# Tuning an antibody Fv against a PemK/MazF family toxin

The target is a type II toxin-antitoxin system toxin of the PemK/MazF family, from Bacteroidota, or possibly one domain of it. All structures and binding effects described here come from computation, not measurement.

Target sequence: MLIRPVVILAETSLDITTCFITTQVQWQESTDALLTPNIINGLKKPSLIRTSKIATLSKSLVKGVLGRLTVTEIANLDTKLKLLLQIS

Starting Fv: VH: QVQLVQSGGEVKKPGASVKVSCKASGYTQTIPGISWVRQAPGQGLEWMGWINEQVDYSKYAQKVQGRVSMTIDTHTSTANMELRSLRSDDTAVYYCAKFDTGSLTVNPEDYMDVWGQGTTVTVSS VL: DVVMTQSPLSLPVTLGQPASISCRSSQSLVDDDGDIRLSWFQQRPGQSPRRLIYKVSNRSSGVPDRFSGSGSGTDFTLKISRVEAEDVGVYYCMQGADQVYTFGGGTKVEIK

Computed backbone of the complex, before any changes:
């Protein structure tokens, strides 16, 4: 089974709410948040946080941590989540 | 209404280069990406590459790798494809297109399928 | 590299009858975000292509509901429930997984 990176949006005691990260930038949607590889986020390829792909997963499925989002990346993600969810 | 309008047809000699431009109009956002597809006379569709300017990344078909460059100028909303070292088998109609895969009510432009009218490039000696 | 094989190459049809076009990929078309990146395009004579179906079964805007897509794994089908005169043209499947697009060889639909 494939291991793929996600962004953790929320956490409870047993679960995480996540967005998928995809390298398939040719299919970019307007609600995607752009990620450029850097030492902080730990990505190797240009990627997109696919905010339309929200999933709640068991914490037991987590295999590791690649890094974290910078302040700018978080701000852009917040903008894209607001767009997806149609909130101001 | 979103449209892609391409530059006019060209006749070139083998070894020359050609640059096909594709101007987007009617778009409310910066176009994130453009694909290029060609069709030789009487043949099927052949993908040449795509460019996503926002990610500063492009991918080219292996057959044309090393001979092709794709750019998007966001000031003029114009995509350009340059094909160098032309051969006779590069004779084709060249299309620019946006294949939108959005499933979406959030931004209607994400789900639009838009093609340019095609640019005929003829390579003959 | 992914190979896309279409059949038949030529499909003569009678107006008002169904038509079915097959497309097979040499490998799975599931993307790293779980989407199946299989599309269908129509090219009428003398025109630019247009997309009919994306992600296996979703009709593009303005595409009549007589067009439907289905499939799974590596086998995909485009169906036209009742062929009309304006459906004459060449139909292409296309895969878009893993950053590389590959078209099938095309199926020419014509009225007999």
């Amino acid at each position: 089974m494939l291991i793929r990176p996600v962004v953790i949006l929320a956490e409870t005691s047993l679960d995480i709410t996540t967005c998928f990260i995809t390298t398939q930038v040719q299919w970019q949607e307007s609600t995607d948040a752009l990620l450029t590889p850097n030492i902080i986020n730990g990505l190797k390829k240009p990627s997109l946080i696919r905010t339309s792909k929200i999933a709640t997963l068991s914490k037991s499925l987590v295999k590791g941590v690649l890094g974290r989002l910078t302040v700018t990346e978080i701000a852009n993600l917040d903008t894209k989540l607001k767009l997806l969810l149609q909130i101001s | 209404q979103v449209q892609l309008v391409q530059s006019g047809g060209e006749v070139k000699k083998p070894g020359a280069s050609v640059k096909v431009s594709c101007k987007a109009s009617g778009y409310t956002q910066t176009i994130p990406g453009i694909s290029w597809v060609r069709q030789a006379p009487g043949q099927g569709l052949e993908w040449m590459g795509w460019i996503n300017e926002q990610v500063d990344y492009s991918k080219y078909a292996q057959k044309v790798q090393g001979r092709v460059s794709m750019t998007i100028d966001t000031h003029t909303s114009t995509a350009n494809m340059e094909l160098r070292s032309l051969r006779s088998d590069d004779t084709a109609v060249y299309y620019c297109a946006k294949f939108d895969t959005g499933s979406l009510t959030v931004n209607p432009e994400d789900y639009m399928d838009v093609w340019g009218q095609g640019t005929t490039v003829t390579v003959s000696s | 590299d992914v190979v896309m094989t279409q059949s038949p190459l030529s499909l003569p049809v009678t107006l008002g009858q169904p038509a079915s076009i097959s497309c097979r990929s040499s490998q799975s078309l599931v993307d790293d975000d779980g989407d199946i990146r299989l599309s269908w395009f129509q090219q009428r004579p003398g025109q630019s292509p247009r997309r009919l179906i994306y992600k296996v079964s979703n009709r593009s805007s303005g595409v009549p509901d007589r067009f439907s897509g289905s499939g799974s794994g590596t086998d995909f089908t485009l169906k036209i429930s009742r062929v009309e005169a304006e459906d004459v043209g060449v139909y292409y499947c296309m895969q878009g997984a893993d950053q590389v697009y590959t078209f099938g060889g095309g199926t020419k639909v014509e009225i007999k």

Residues are numbered sequentially along each chain, not by an antibody scheme. The starting design sits mainly on the target loop from T23 to S30. Heavy-chain CDR-H2 meets target V25, Q26 and Q28, while CDR-H3 reaches W27, E29 and S30. Light-chain CDR-L3 runs along the same loop, and CDR-L1 hydrogen-bonds to target T22 and T23 and forms salt bridges with R50 and K53. This design is the current lead until a variant outranks it.

1. Heavy-chain S103→D/N107→I with light-chain D32→E is computed to be strongly unfavorable. No reliable pose emerges, so only the old contacts offer clues. Heavy-chain S103 has no steady partner, N107 hydrogen-bonds to target S30, and light-chain D32 bonds to target T22 and T23. Isoleucine cannot make a side-chain hydrogen bond, which may be part of the cost.

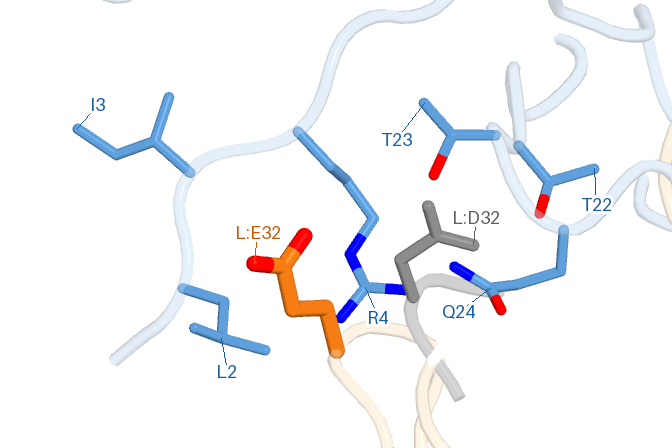
Light-chain D32→E, laid onto the earlier pose near target R4, T22, T23 and Q24, with the old side chain gray, the new one orange and target residues blue. The close-ups each come from a single predicted structure, whose polar contacts are dashed; the discussion ignores those that don't recur across predictions.

2. Heavy-chain N52→R/D110→G with light-chain D31→G is predicted to destabilize the complex severely, and the pose becomes uncertain. In the current lead, heavy-chain N52 hydrogen-bonds to target Q28 and the V25 backbone, D110 bonds to target S30, and light-chain D31 rests against target Q24. The glycines remove two contacting side chains, and arginine may be too long to replace asparagine.

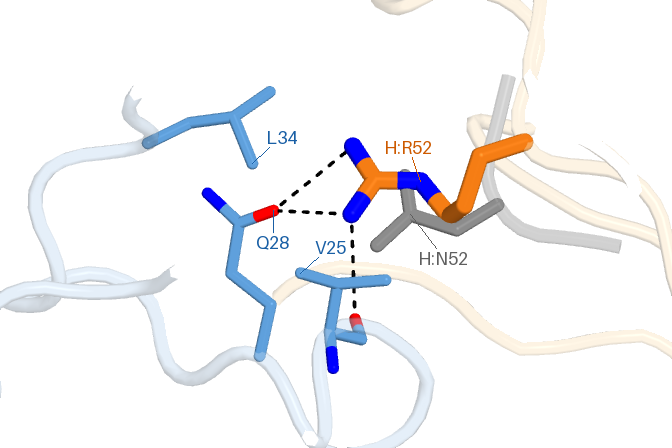
Heavy-chain N52→R beside target V25, Q28 and L34.

3. Heavy-chain N52→Q with light-chain D32→H is heavily disfavored by the calculation. Both changes stay polar, yet the Fv cannot be placed with confidence. Glutamine moves the amide one carbon outward, and histidine swaps a carboxylate for a ring, so the bonds to target V25 and Q28, or to T22 and T23, may no longer line up.

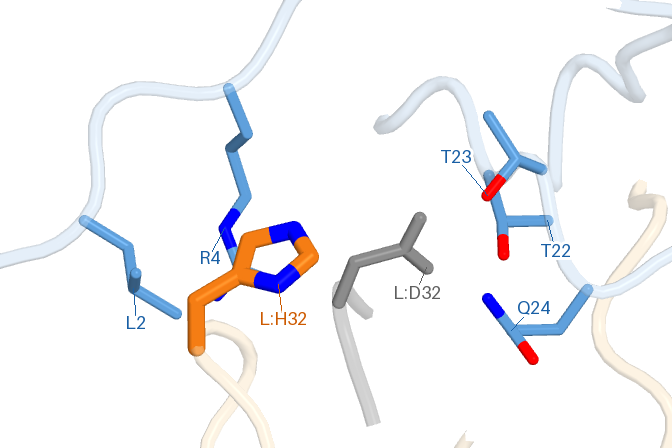
Light-chain D32→H, laid onto the earlier pose near target R4, T22, T23 and Q24.

4. Heavy-chain F99→P with light-chain Y101→W is expected to hurt. Both original rings lie against target W27, and the tyrosine also meets Q26. No dependable pose shows what replaces these contacts, but proline offers less surface and constrains the backbone, while tryptophan needs more room.

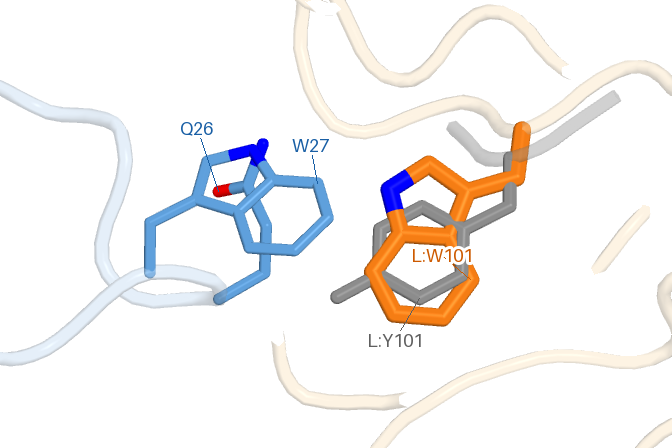
Light-chain Y101→W beside target Q26 and W27.

5. Heavy-chain D110→T with light-chain R37→I is computed to be very unfavorable, with no settled pose. Light-chain R37 sits near the like-charged target R50, so replacing it could ease repulsion, but it also leans on target W27. Losing that contact, or the heavy-chain aspartate's bonds to target S30, may outweigh any relief.

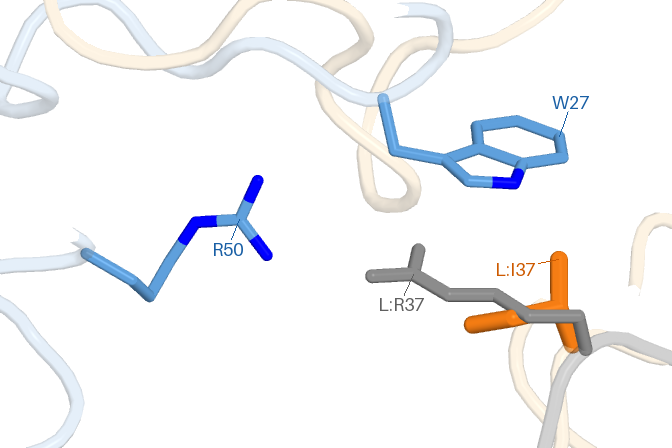
Light-chain R37→I, laid onto the earlier pose near target W27 and R50.

6. Heavy-chain F99→H/D110→E is expected to hurt badly. A ring remains at the position facing target W27 and an acid at the one facing S30, yet the pose is unreliable. Every variant so far that replaces heavy-chain D110 fares poorly, suggesting that its length matters as well as its charge, although it never changes alone.

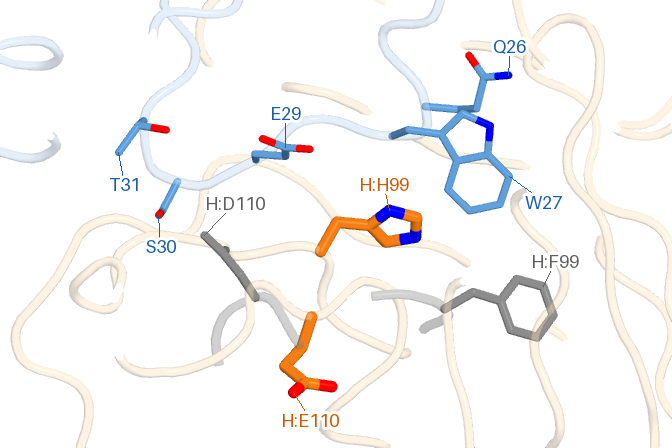
Heavy-chain D110→E and F99→H around target Q26, W27, E29, S30 and T31.

7. Heavy-chain W50→T with light-chain Q99→Y is predicted to destabilize the complex greatly. The tryptophan covers target V25 and Q26, a span too wide for threonine, and the glutamine hydrogen-bonds to the target T23 backbone. Without a trustworthy pose, either loss could be responsible.

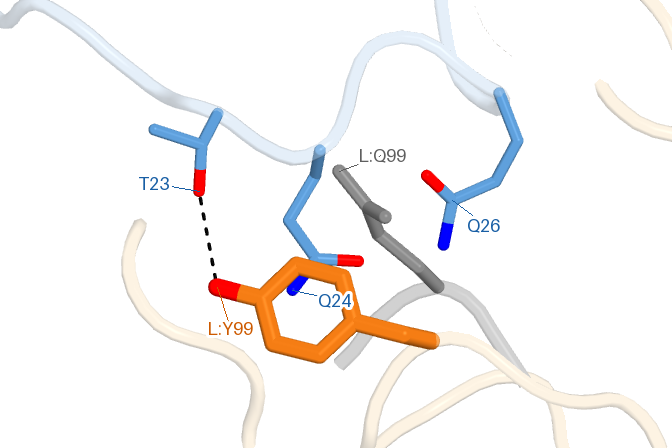
Light-chain Q99→Y beside target T23, Q24 and Q26.

8. Heavy-chain N52→D/L104→F with light-chain D31→G is strongly disfavored by the calculation and yields no clear pose. Aspartate matches asparagine in size but lacks its hydrogen-bond donor, which may matter beside target V25 and Q28. The glycine also gives up the side chain facing target Q24, while heavy-chain L104 has no steady contact to lose.

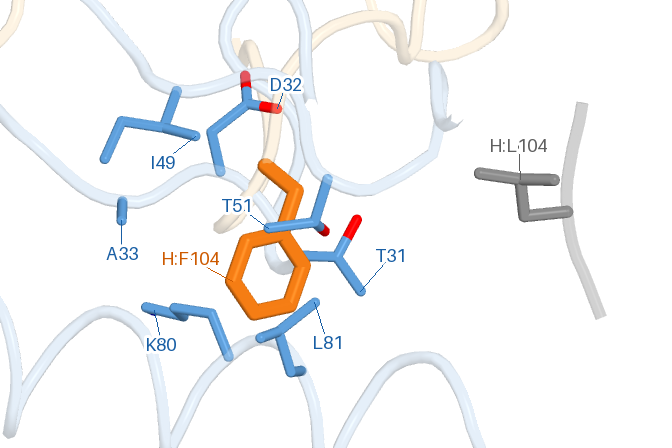
Heavy-chain L104→F, laid onto the earlier pose near target T31, A33, I49, T51, K80 and L81.

9. Light-chain D32→S/G96→I is computed to be highly unfavorable, again without a credible pose. Serine may be too short to keep the aspartate's bonds to target T22 and T23. Light-chain G96 bonds through its backbone to target Q26 and W27, a close approach that a branched side chain could obstruct.

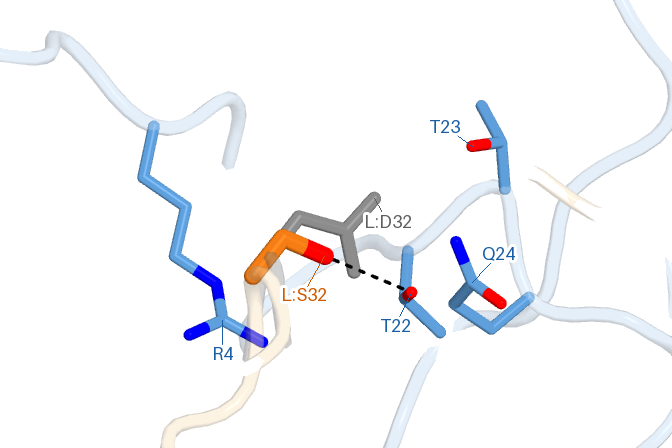
Light-chain D32→S beside target R4, T22, T23 and Q24.

10. Heavy-chain P32→N/G33→I/S103→D is predicted to stabilize the complex. Heavy-chain I33 packs against target Q28 where glycine had no steady contact, while N32 gives up proline's marginal touch on Q28 and D103 finds no steady partner. Elsewhere, light-chain D33 gains target F20 and heavy-chain Y57 loses target P46. Adding surface while sparing the hydrogen-bonding residues plausibly helps, though no change is isolated. This variant becomes the current lead.

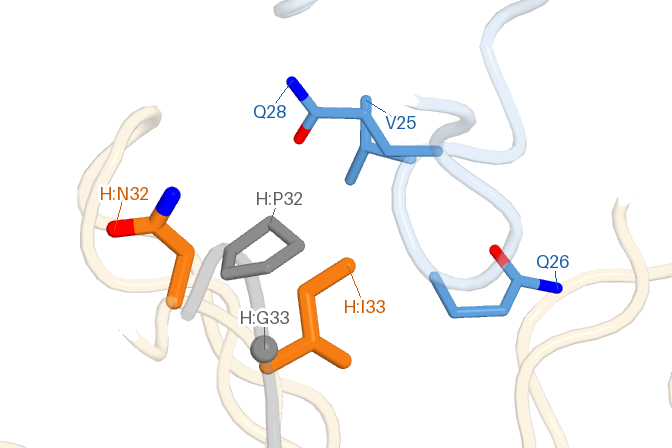
Heavy-chain G33→I and P32→N near target V25, Q26 and Q28.

11. Light-chain D32→E/Y101→N is favored by the calculation. The longer glutamate keeps the bonds to target R4, T22 and T23 and extends its packing to T23 and Q24. The asparagine trades tyrosine's packing on target Q26 and W27 for a hydrogen bond to Q26, which heavy-chain W50 now also bonds. These polar gains appear to outweigh lost packing, including that of heavy-chain I33 on target Q28, and both changes are carried forward. With two of round 1's changes now in the current lead, suspicion there falls on heavy-chain N107→I, though the background differs.

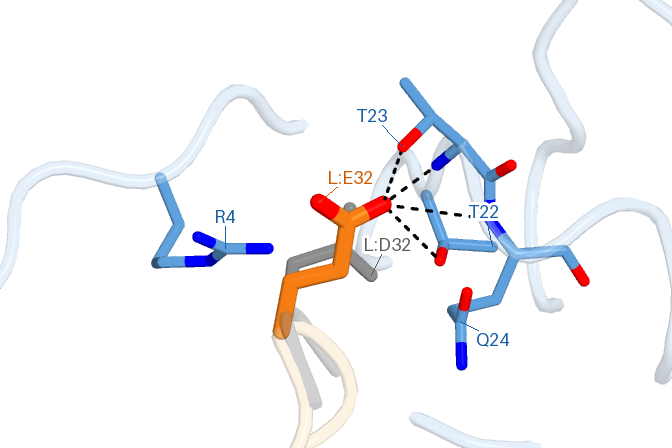
Light-chain D32→E beside target R4, T22, T23 and Q24.

12. Heavy-chain I33→V/Y57→D/V106→W is expected to hurt, so the current lead stays. The valine packs against target Q26, the aspartate adds V25 to the P46 contact, and the tryptophan reaches Q86 as well as L83. However, light-chain D31 and G96 lose hydrogen bonds to target Q24. The extra contacts may come at the price of a poorer fit across the interface.

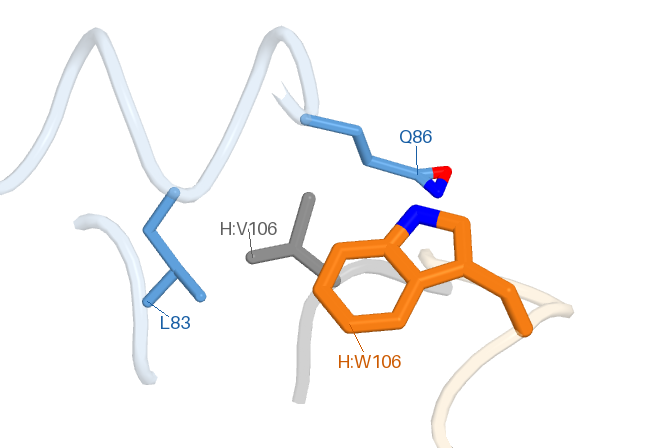
Heavy-chain V106→W near target L83 and Q86, with the old binder laid onto the new pose.

13. Heavy-chain I33→V/V55→A/F99→L is computed to be about neutral and is not kept. Leucine still meets target W27, so an aromatic ring seems dispensable at heavy-chain position 99. Valine gains packing on target Q26, while alanine keeps L34 but loses V25 and P46. The light chain also loses hydrogen bonds to target Q24, so gains and losses may cancel.

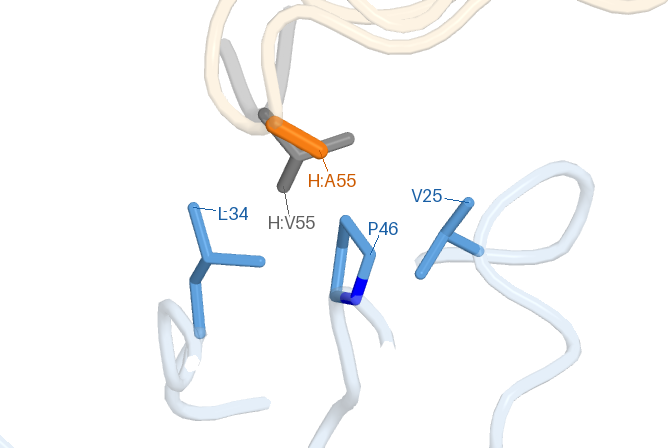
Heavy-chain V55→A near target V25, L34 and P46.

14. Heavy-chain V55→A/T101→H is computed to be favorable, and this pair joins the current lead. Alanine holds target V25 and L34 but not P46. Histidine meets target W27 as threonine did, perhaps with a broader face, and heavy-chain N107 and D110 gain packing on target S30 and E29. A few light-chain contacts lapse. Since the alanine also appears in the neutral round 13, histidine is the likelier contributor, but the other changes there leave this unproven.

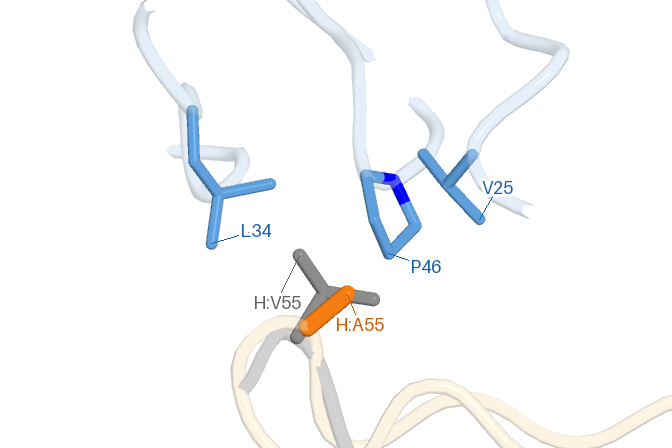
Heavy-chain V55→A beside target V25, L34 and P46.

15. Heavy-chain I33→P/Y57→T/V106→A is predicted to destabilize the complex. Proline gains packing on target Q26 and Q28, but threonine loses P46, and alanine leaves L83 and only grazes Q86. Heavy-chain Q54 and A55 also part from target L34. Thinner hydrophobic contact at the edges of the site is a reasonable explanation, and the current lead stands.

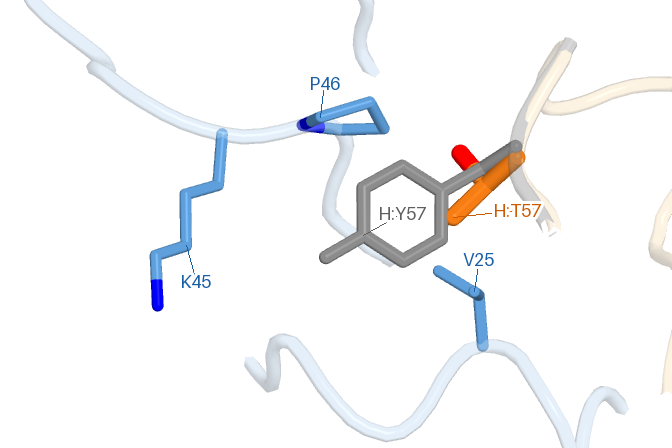
Heavy-chain Y57→T near target V25, K45 and P46.

16. Light-chain R37→Q/G96→F/N101→D is expected to hurt considerably. Glutamine removes the like-charge pairing with target R50 but also the contact with W27. Phenylalanine packs against W27 without glycine's backbone hydrogen bond to it. Aspartate only brushes target Q26, whose bonds to this position and to heavy-chain W50 both vanish. The new packing seems a poor substitute for those bonds.

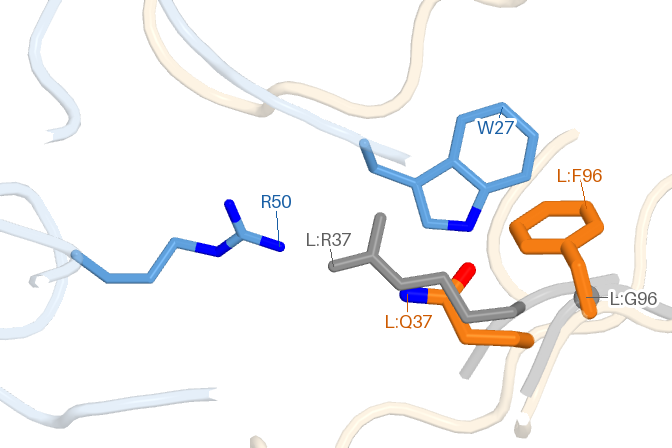
Light-chain G96→F and R37→Q near target W27 and R50.

17. Heavy-chain I33→Q with light-chain E32→H is disfavored by a wide margin in the calculation. Glutamine, like isoleucine, makes only glancing contact with the target loop. Histidine keeps the backbone bond to target R4 but loses all of glutamate's bonds and packing at T22, T23 and Q24. That loss is the likely cause, consistent with round 3.

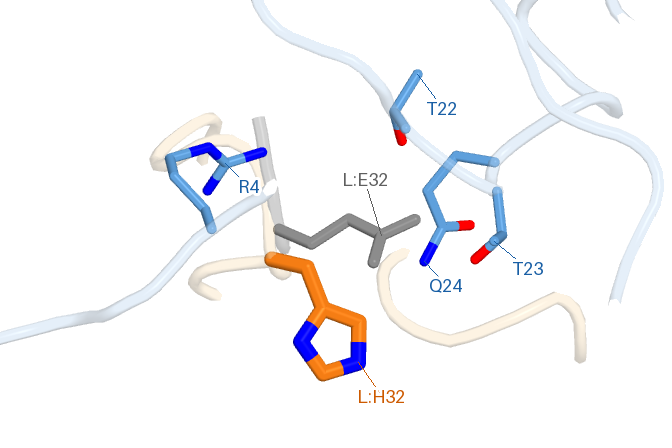
Light-chain E32→H beside target R4, T22, T23 and Q24.

The best design overall comes from round 14. It carries heavy-chain P32→N/G33→I/V55→A/T101→H/S103→D and light-chain D32→E/Y101→N. It is predicted to bind far better than the starting design, and its interface is modelled with confidence.

Final Fv: VH: QVQLVQSGGEVKKPGASVKVSCKASGYTQTINIISWVRQAPGQGLEWMGWINEQADYSKYAQKVQGRVSMTIDTHTSTANMELRSLRSDDTAVYYCAKFDHGDLTVNPEDYMDVWGQGTTVTVSS VL: DVVMTQSPLSLPVTLGQPASISCRSSQSLVDEDGDIRLSWFQQRPGQSPRRLIYKVSNRSSGVPDRFSGSGSGTDFTLKISRVEAEDVGVYYCMQGADQVNTFGGGTKVEIK

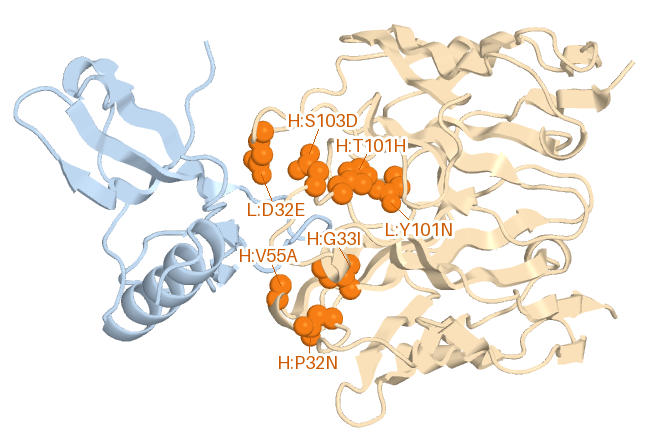
The whole final complex, with the target pale blue, the binder pale orange and side chains that differ from the start as orange spheres.

For this target, the predictions favor a binder that meets the stretch from T22 to S30 with well-placed hydrogen bonds. That means an acid, glutamate in the best design, at light-chain 32 for target T22 to Q24, and asparagine at light-chain 101 for Q26. It also means keeping heavy-chain N52 for target V25 and Q28, and heavy-chain N107 and D110 for S30. Light-chain D33 and D35 complement target R50 and K53.

The favored designs surround target W27 with a hydrophobic side chain at heavy-chain 99, histidine at heavy-chain 101 and light-chain R37, leaving glycine at light-chain 96 for a close backbone approach. Heavy-chain W50, Y57 and V106 cover target V25, P46 and L83, and alanine suffices at heavy-chain 55.

Although no change is tested alone, the predictions argue against replacing heavy-chain N52 or D110 even with close relatives, putting histidine or serine at light-chain 32, adding bulk at light-chain 96, or trading the loop's hydrogen bonds for extra packing.